# Minibinder design against a bacterial DUF5678 domain-containing protein

Target sequence: MSPHELIERAEETYRGVYQGALKDELERTAWGKFLIINVDTGEHLLADTRAEALRQFRARFPYAPSYVLRVGVLPVVA

Starting binder sequence: SLLDLLAEGNLTPGQIKEAIEAFKRLYKSGKMTIDTFSEVIQLGRYVRRQGSSPELRKFYRELLEILDKYMSQ

The two are predicted to dock like this:
């Protein structure tokens, strides 16, 4: 699998997970928290910090790529 | 750290270029991990934003070409 294909798969997984009712609830109740998504399965978890999110993620999913976002925060190039 | 900045949602073009160069160095040294690759994915979120420049997109594509070459070995 090429890096381009893996990135596209990661984006597809993200869009499938972070949408609809889940997105609405997280933005209402967990704004600013870190959501980390298993690119292979769509399984996800939430944590207060990026470091904690990654620690918990790696303990649960030893080999899967992750996709990380901060709820309510869009990436910006200043 | 750069990882924390990637998650904050606001990076300068200079910071993005520095991250790309750091990842290139990690590749050349054989130190890339699954977590490091996840950070390359995260960096793509910035480069694909409407405000990013063609220059940044070119730098990112160059990184991906290096990754592709390395991964196919």
């Amino acid at each position: 699998m090429s890096p381009h294909e893996l990135i596209e798969r990661a984006e597809e997984t993200y869009r499938g997970v972070y949408q609809g009712a889940l997105k609405d609830e997280l933005e209402r109740t967990a704004w600013g928290k870190f959501l980390i998504i298993n690119v292979d399965t769509g399984e996800h978890l939430l944590a207060d910090t990026r470091a904690e999110a990654l620690r918990q993620f790696r303990a649960r999913f030893p080999y899967a790529p992750s996709y990380v976002l901060r709820v309510g925060v869009l990436p910006v190039v200043a | 750290s750069l990882l924390d900045l990637l998650a904050e949602g606001n990076l300068t073009p200079g910071q993005i270029k520095e991250a790309i160069e750091a990842f290139k160095r990690l590749y050349k040294s054989g130190k890339m991990t699954i977590d490091t690759f996840s950070e390359v994915i995260q960096l793509g979120r910035y480069v694909r934003r409407q405000g990013s420049s063609p220059e940044l997109r070119k730098f990112y594509r160059e990184l991906l070409e290096i990754l592709d070459k390395y991964m196919s070995q």

All structures and binding effects described here come from prediction, not from measurement.

## Round 1: G9Y

Binder G9, in the loop after helix 1, forms a backbone-to-backbone hydrogen bond with target V76. With G9Y, engagement with the target is predicted to fade sharply, so the starting design remains the parent.

The variant cannot be placed reliably on the target, so its contacts are unknown. Glycine allows backbone angles that other residues resist, and the loop may need that freedom or lack room for a ring.

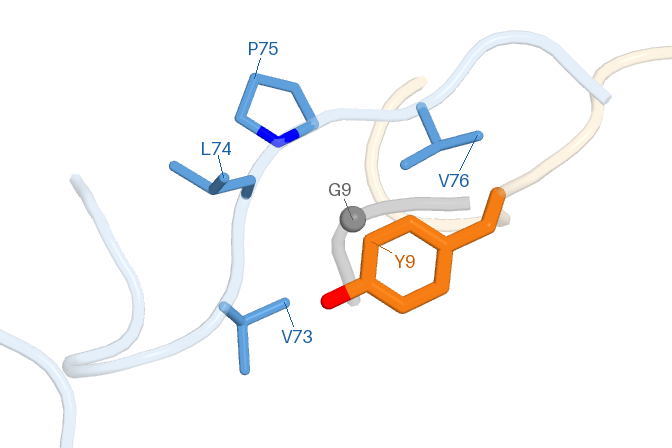
G9Y, superposed on the parent's pose near target V73, L74, P75 and V76, with the old side chain in gray, the new one in orange and target residues in blue. Each close-up shows one of several predicted models, with close polar atoms joined by dashes; the text follows the consensus of the predictions, so the two can differ.

## Round 2: E8H

Binder E8, on helix 1, forms a salt bridge with target R70. The E8H variant is predicted to bind about as tightly as the parent and is not kept.

H8 has no lasting contact with the target. Elsewhere, binder L6, N10 and F37 pick up contacts with target R50, V76 and P3, respectively. The salt bridge appears dispensable, or these contacts make up for it.

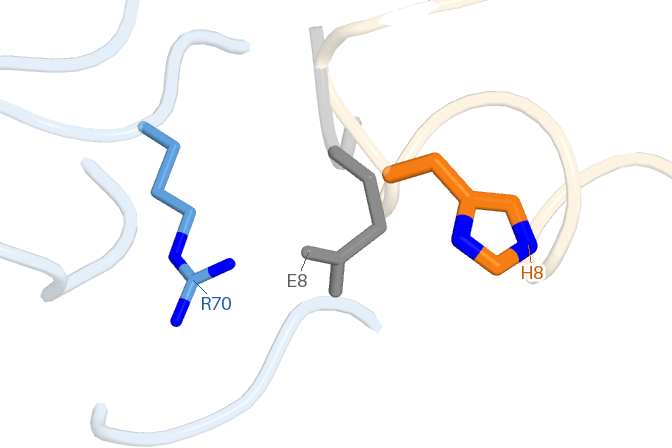
E8H, shown with target R70.

## Round 3: E8Y

E8Y puts a larger ring in place of the same glutamate, the partner of target R70. Predicted affinity declines steeply, and the parent stays.

The variant has no dependable modelled position on the target. Losing the charge is unlikely to be the whole cause, since histidine is tolerated. Tyrosine may simply be too bulky here.

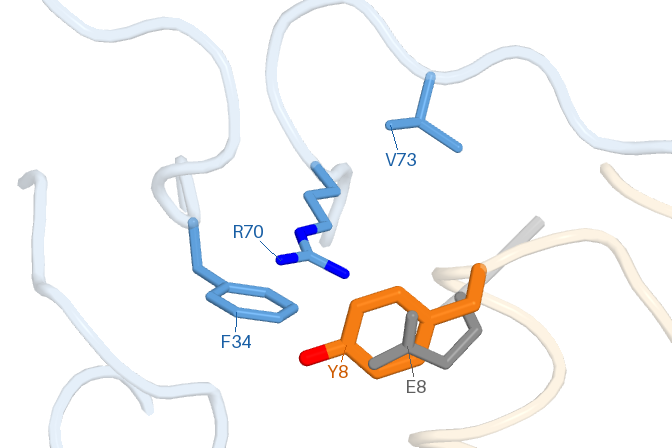
E8Y, superposed on the parent's pose near target F34, R70 and V73.

## Round 4: R45W

Binder R45, on helix 3, hydrogen-bonds to target Y67 and rests against Y67 and P75. With R45W, engagement likely intensifies a great deal, and this variant becomes the parent.

W45 hydrogen-bonds to target E11 and lies against E11, Y14 and Y67. The binder also shifts on the target. Its L3, I34 and I41 gain contacts with target V68, R58 and L6, respectively, while its A7 leaves target F34 and its G9 and L11 lose their backbone bonds to target V76. An uncharged, hydrophobic side chain may suit the surface by Y67 better than arginine, though the shift makes the cause hard to localize.

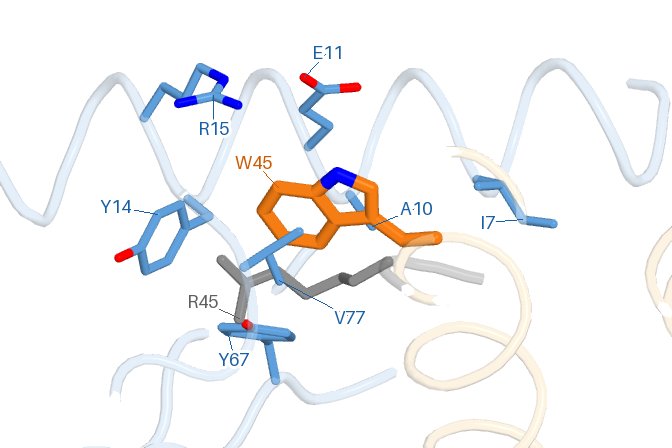
R45W, with the earlier binder superposed on the variant's pose, among target I7, A10, E11, Y14, R15, Y67 and V77.

## Round 5: L3Y

Binder L3, on helix 1, sits against target R50 and V68. The L3Y variant is expected to bind about as tightly as the parent, which stays in place.

Y3 touches the same residues. The site seems to accept either an aliphatic or an aromatic side chain, with no benefit from the extra size.

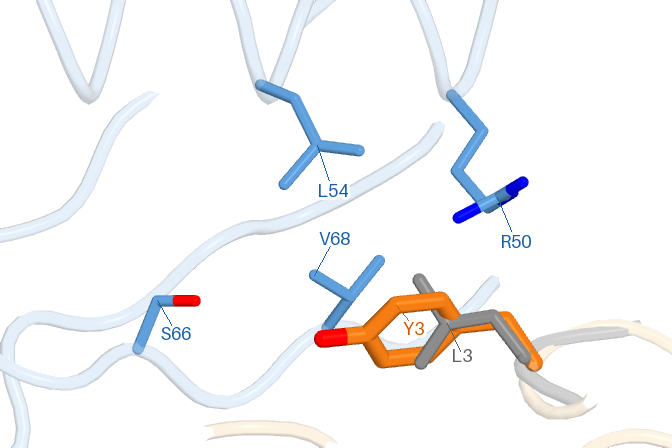
L3Y, shown with target R50, L54, S66 and V68.

## Round 6: Q42N

Binder Q42, on helix 3, lies against target Y67 and hydrogen-bonds to the backbone of V68. Q42N shortens the side chain by one carbon. Predicted affinity declines, and the change is dropped.

N42 keeps both interactions and adds a bond to the target S66 backbone, while binder E8 pairs with target R70. However, binder L3 loses target V68 and binder I41 loses target I7. The shorter amide may reach the strand only at the expense of packing elsewhere.

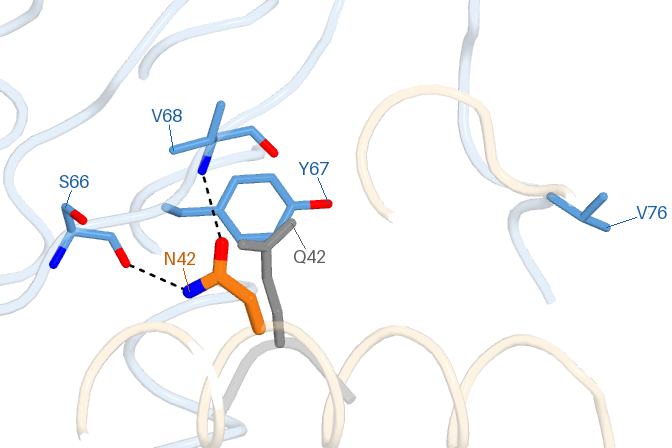
Q42N, shown with target S66, Y67, V68 and V76.

## Round 7: S38F

Binder S38, on helix 3, nestles against target S66 and hydrogen-bonds to its backbone. With S38F, engagement likely fades substantially, so the parent is retained.

F38 rests on target A64 and P65 instead, without the hydrogen bond. Other contacts rearrange: binder E39 gains a salt bridge with target R50, for example, while binder L67 and D68 lose target I7 and P3. A small hydroxyl probably fits against the strand in a way that a large nonpolar ring cannot.

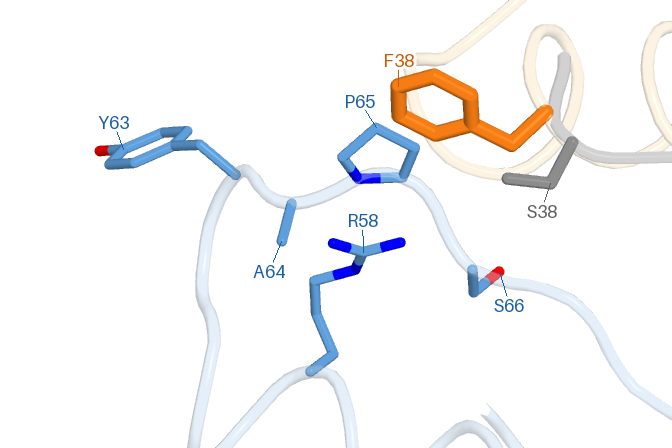
S38F, shown with target R58, Y63, A64, P65 and S66.

## Round 8: Q42E

Q42E swaps the binder amide that meets target Y67 and the V68 backbone for an acid of similar size. The variant is predicted to bind far less tightly than the parent and is discarded.

No trustworthy arrangement of the complex emerges. A charged glutamate cannot donate a hydrogen bond as glutamine can, and is costly to bury. Together with Q42N, this suggests that both the amide and its reach matter.

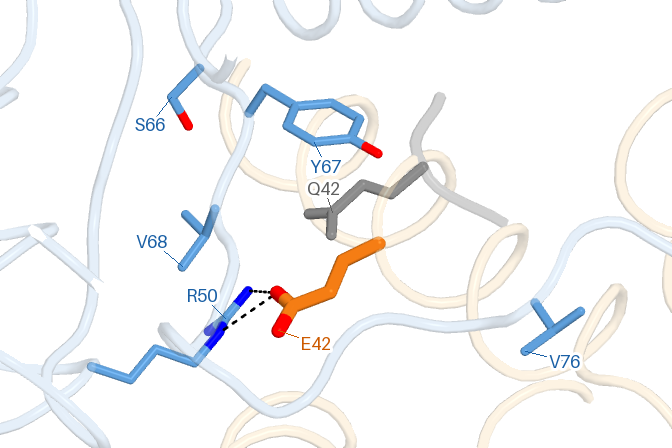
Q42E, shown with target R50, S66, Y67, V68 and V76.

## Round 9: L64K

Binder L64, on helix 4, contacts target P3 and H4. Predicted affinity for L64K shows no real departure from the parent, and leucine stays.

K64 keeps both contacts, plausibly using its hydrocarbon stem while its charge stays in water. Binder E8 gains a salt bridge with target R70, while binder L3 and Y60 lose target V68 and H4, with no evident net effect.

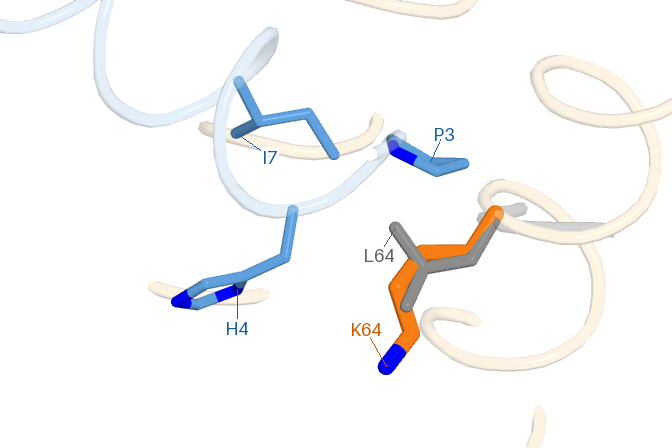
L64K, shown with target P3, H4 and I7.

## Round 10: I41V

Binder I41, on helix 3, fits against target L6, I7 and P65. I41V removes one carbon. Engagement with the target likely fades, and the change is not adopted.

V41 still touches target L6 and I7 but no longer reaches P65. Isoleucine probably fills this hydrophobic space between the target's first helix and its loop more completely.

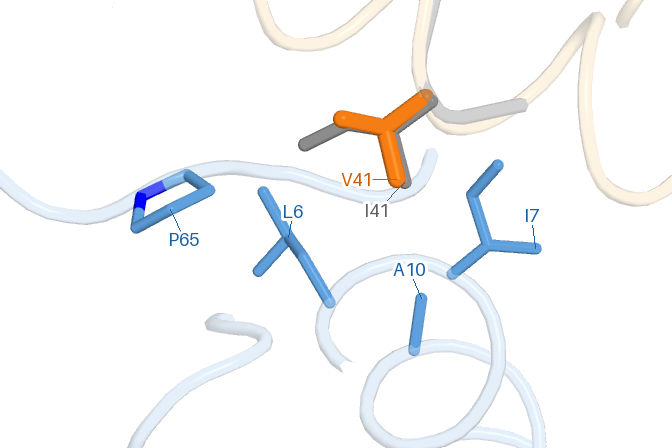
I41V, shown with target L6, I7, A10 and P65.

## Round 11: L6I

Binder L6, on helix 1, has no consistent contact with the target in the parent. The L6I variant is predicted to bind about as tightly, so the parent carries on.

I6 only grazes target P75. Exchanging one branched hydrophobic residue for another at the margin of the interface seems to disturb little.

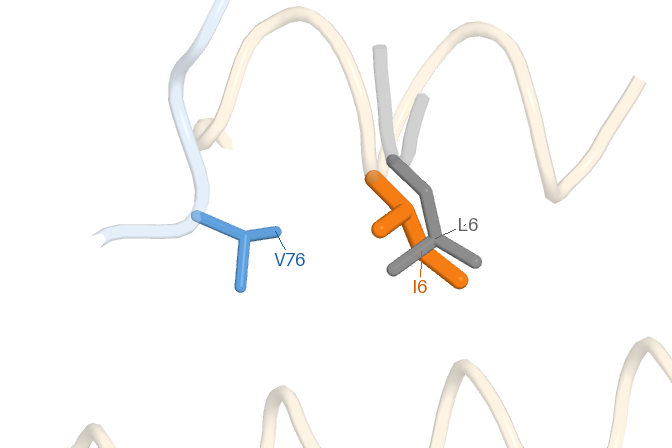
L6I, shown with target V76.

## Round 12: I34V

Binder I34, on helix 3, leans on target R58 and A64. Predicted affinity for I34V is essentially level with the parent, which is kept.

V34 retains target R58 but loses A64, and binder F37 gains a contact with target P65. Unlike position 41, this site appears able to spare a carbon.

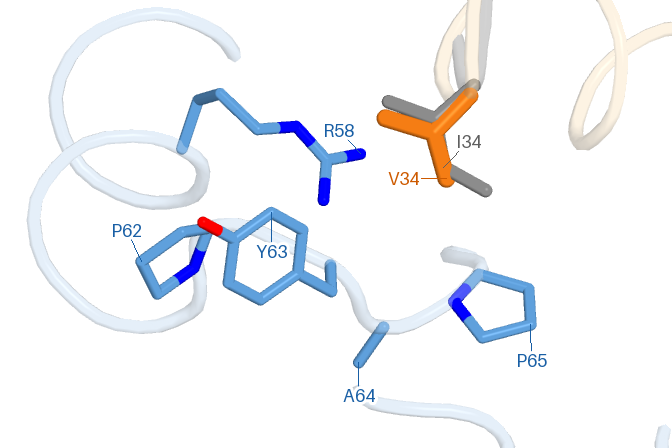
I34V, shown with target R58, P62, Y63, A64 and P65.

## Round 13: L6M

L6M puts a flexible, unbranched side chain in place of binder L6, which has no regular partner on the target. Engagement is predicted to fade sharply, and the parent stays.

M6 also makes no lasting contact, and binder E39 gains a salt bridge with target R50. These contacts do not explain the loss.

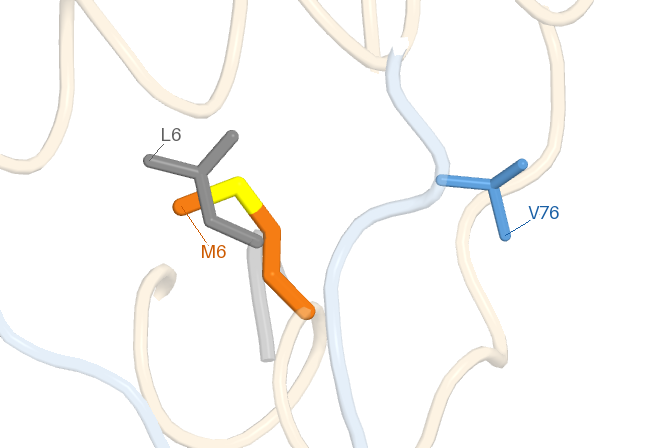
L6M, shown with target V76.

## Round 14: I34M

I34M lengthens the binder side chain that lies on target R58 and A64. The variant is expected to bind about as tightly as the parent and is not carried forward.

M34 keeps those contacts and extends to target Y63 and P65. With valine, isoleucine and methionine all comparable, covering more of this loop seems to bring little reward.

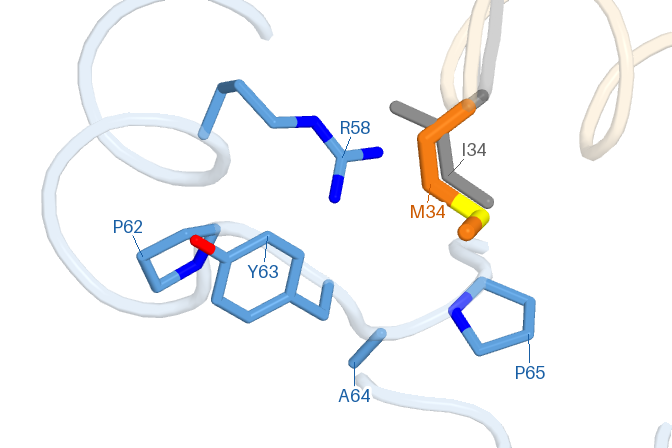
I34M, shown with target R58, P62, Y63, A64 and P65.

## Round 15: S38P

S38P replaces the binder serine that touches target S66 and bonds to its backbone. Predicted affinity declines steeply, so serine stays.

P38 contacts target V68 instead, and binder D4, A7 and D35 find new partners in target R70, V73 and R50, respectively. Proline may distort helix 3. Like phenylalanine, it also lacks a hydroxyl, so the lost bond to S66 is a plausible cause shared by both results.

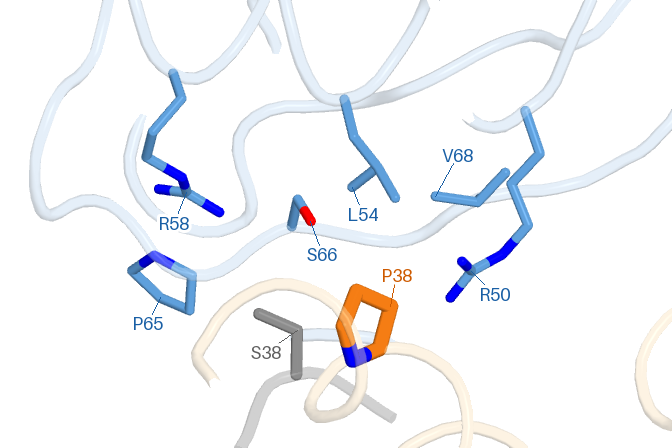
S38P, shown with target R50, L54, R58, P65, S66 and V68.

## Round 16: R48V

Binder R48, on helix 3, forms salt bridges with target E8 and E11 and rests against H4. With R48V, engagement likely fades a great deal, and the change is set aside.

V48 makes no sustained contact with the target. Valine has neither the length nor the positive charge that this acidic stretch of the target's first helix appears to favor.

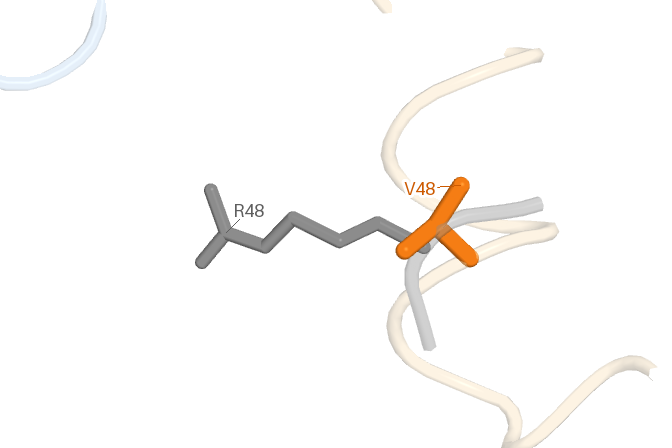
R48V, with the parent superposed on the variant's pose and no target residue near enough to be drawn.

## Round 17: F37T

Binder F37, on helix 3, sits against target L6. The F37T variant is predicted to bind less tightly than the parent and is not kept.

T37 has no stable contact with the target. The smaller, more polar side chain probably leaves target L6 less well covered.

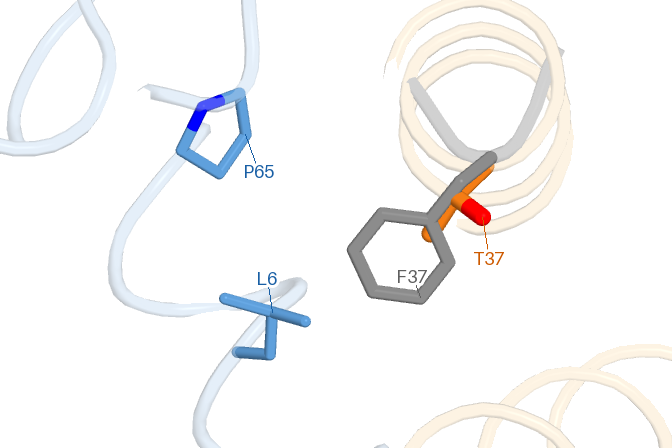
F37T, shown with target L6 and P65.

## Round 18: W45V

Binder W45 hydrogen-bonds to target E11 and lies against E11, Y14 and Y67. W45V makes this side chain much smaller. Predicted affinity improves, and the variant becomes the parent.

V45 still touches target E11 and Y67, without the hydrogen bond or the Y14 contact, so neither seems essential. What valine and tryptophan share, in contrast to the original arginine, is an uncharged, hydrophobic side chain. The compact one may fit more easily, though the contacts alone do not show why it does better.

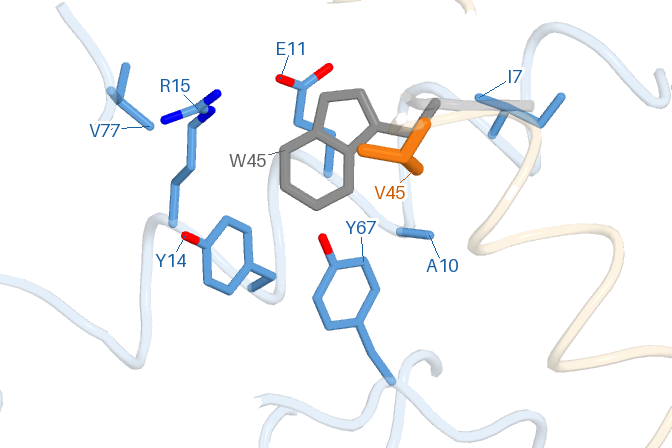
W45V, shown with target I7, A10, E11, Y14, R15, Y67 and V77.

## Final design

The best design is the round 18 variant, which is predicted to bind far better than the start. It differs only by R45V, reached by way of tryptophan, and its interface is modelled with confidence.

Final binder sequence: SLLDLLAEGNLTPGQIKEAIEAFKRLYKSGKMTIDTFSEVIQLGVYVRRQGSSPELRKFYRELLEILDKYMSQ

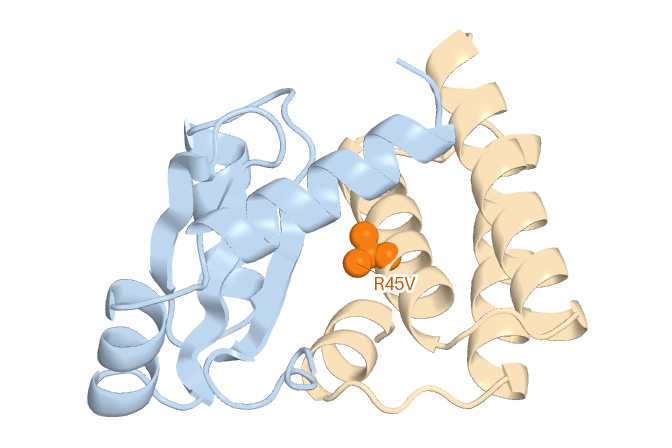
The whole final complex, with the target in pale blue, the binder in pale orange and the side chain that differs from the start as orange spheres.

## What the target wants from a binder

The predictions favor an interface carried by binder helix 3, lying across the target's first helix and its S66–V68 strand. Against the strand, they favor serine at binder position 38 and glutamine at 42, both hydrogen-bonded to the target backbone. Over target L6 and P65, they favor full-sized hydrophobic residues, F37 and I41. Beside target E11 and Y67, position 45 does best with compact, nonpolar valine, followed by tryptophan and then arginine. Position 48 appears to need a long, positive side chain for target E8 and E11.

Binder helix 4 covers target P3, H4, L6 and I7, and binder D4 and D35 pair with target R50 and R58, though these contacts are largely untested. Binder positions 3, 34 and 64 tolerate the changes tried without predicted gain.

The predictions argue against phenylalanine or proline at binder position 38, a shorter amide or an acid at 42, and trimming the side chains at 37, 41 or 48. They also disfavor methionine at 6 and, in the starting pose, tyrosine at 8 or 9. Extra contacts alone are a poor guide to predicted affinity: M34 touches more of the target without benefit, while V45 touches less and does better.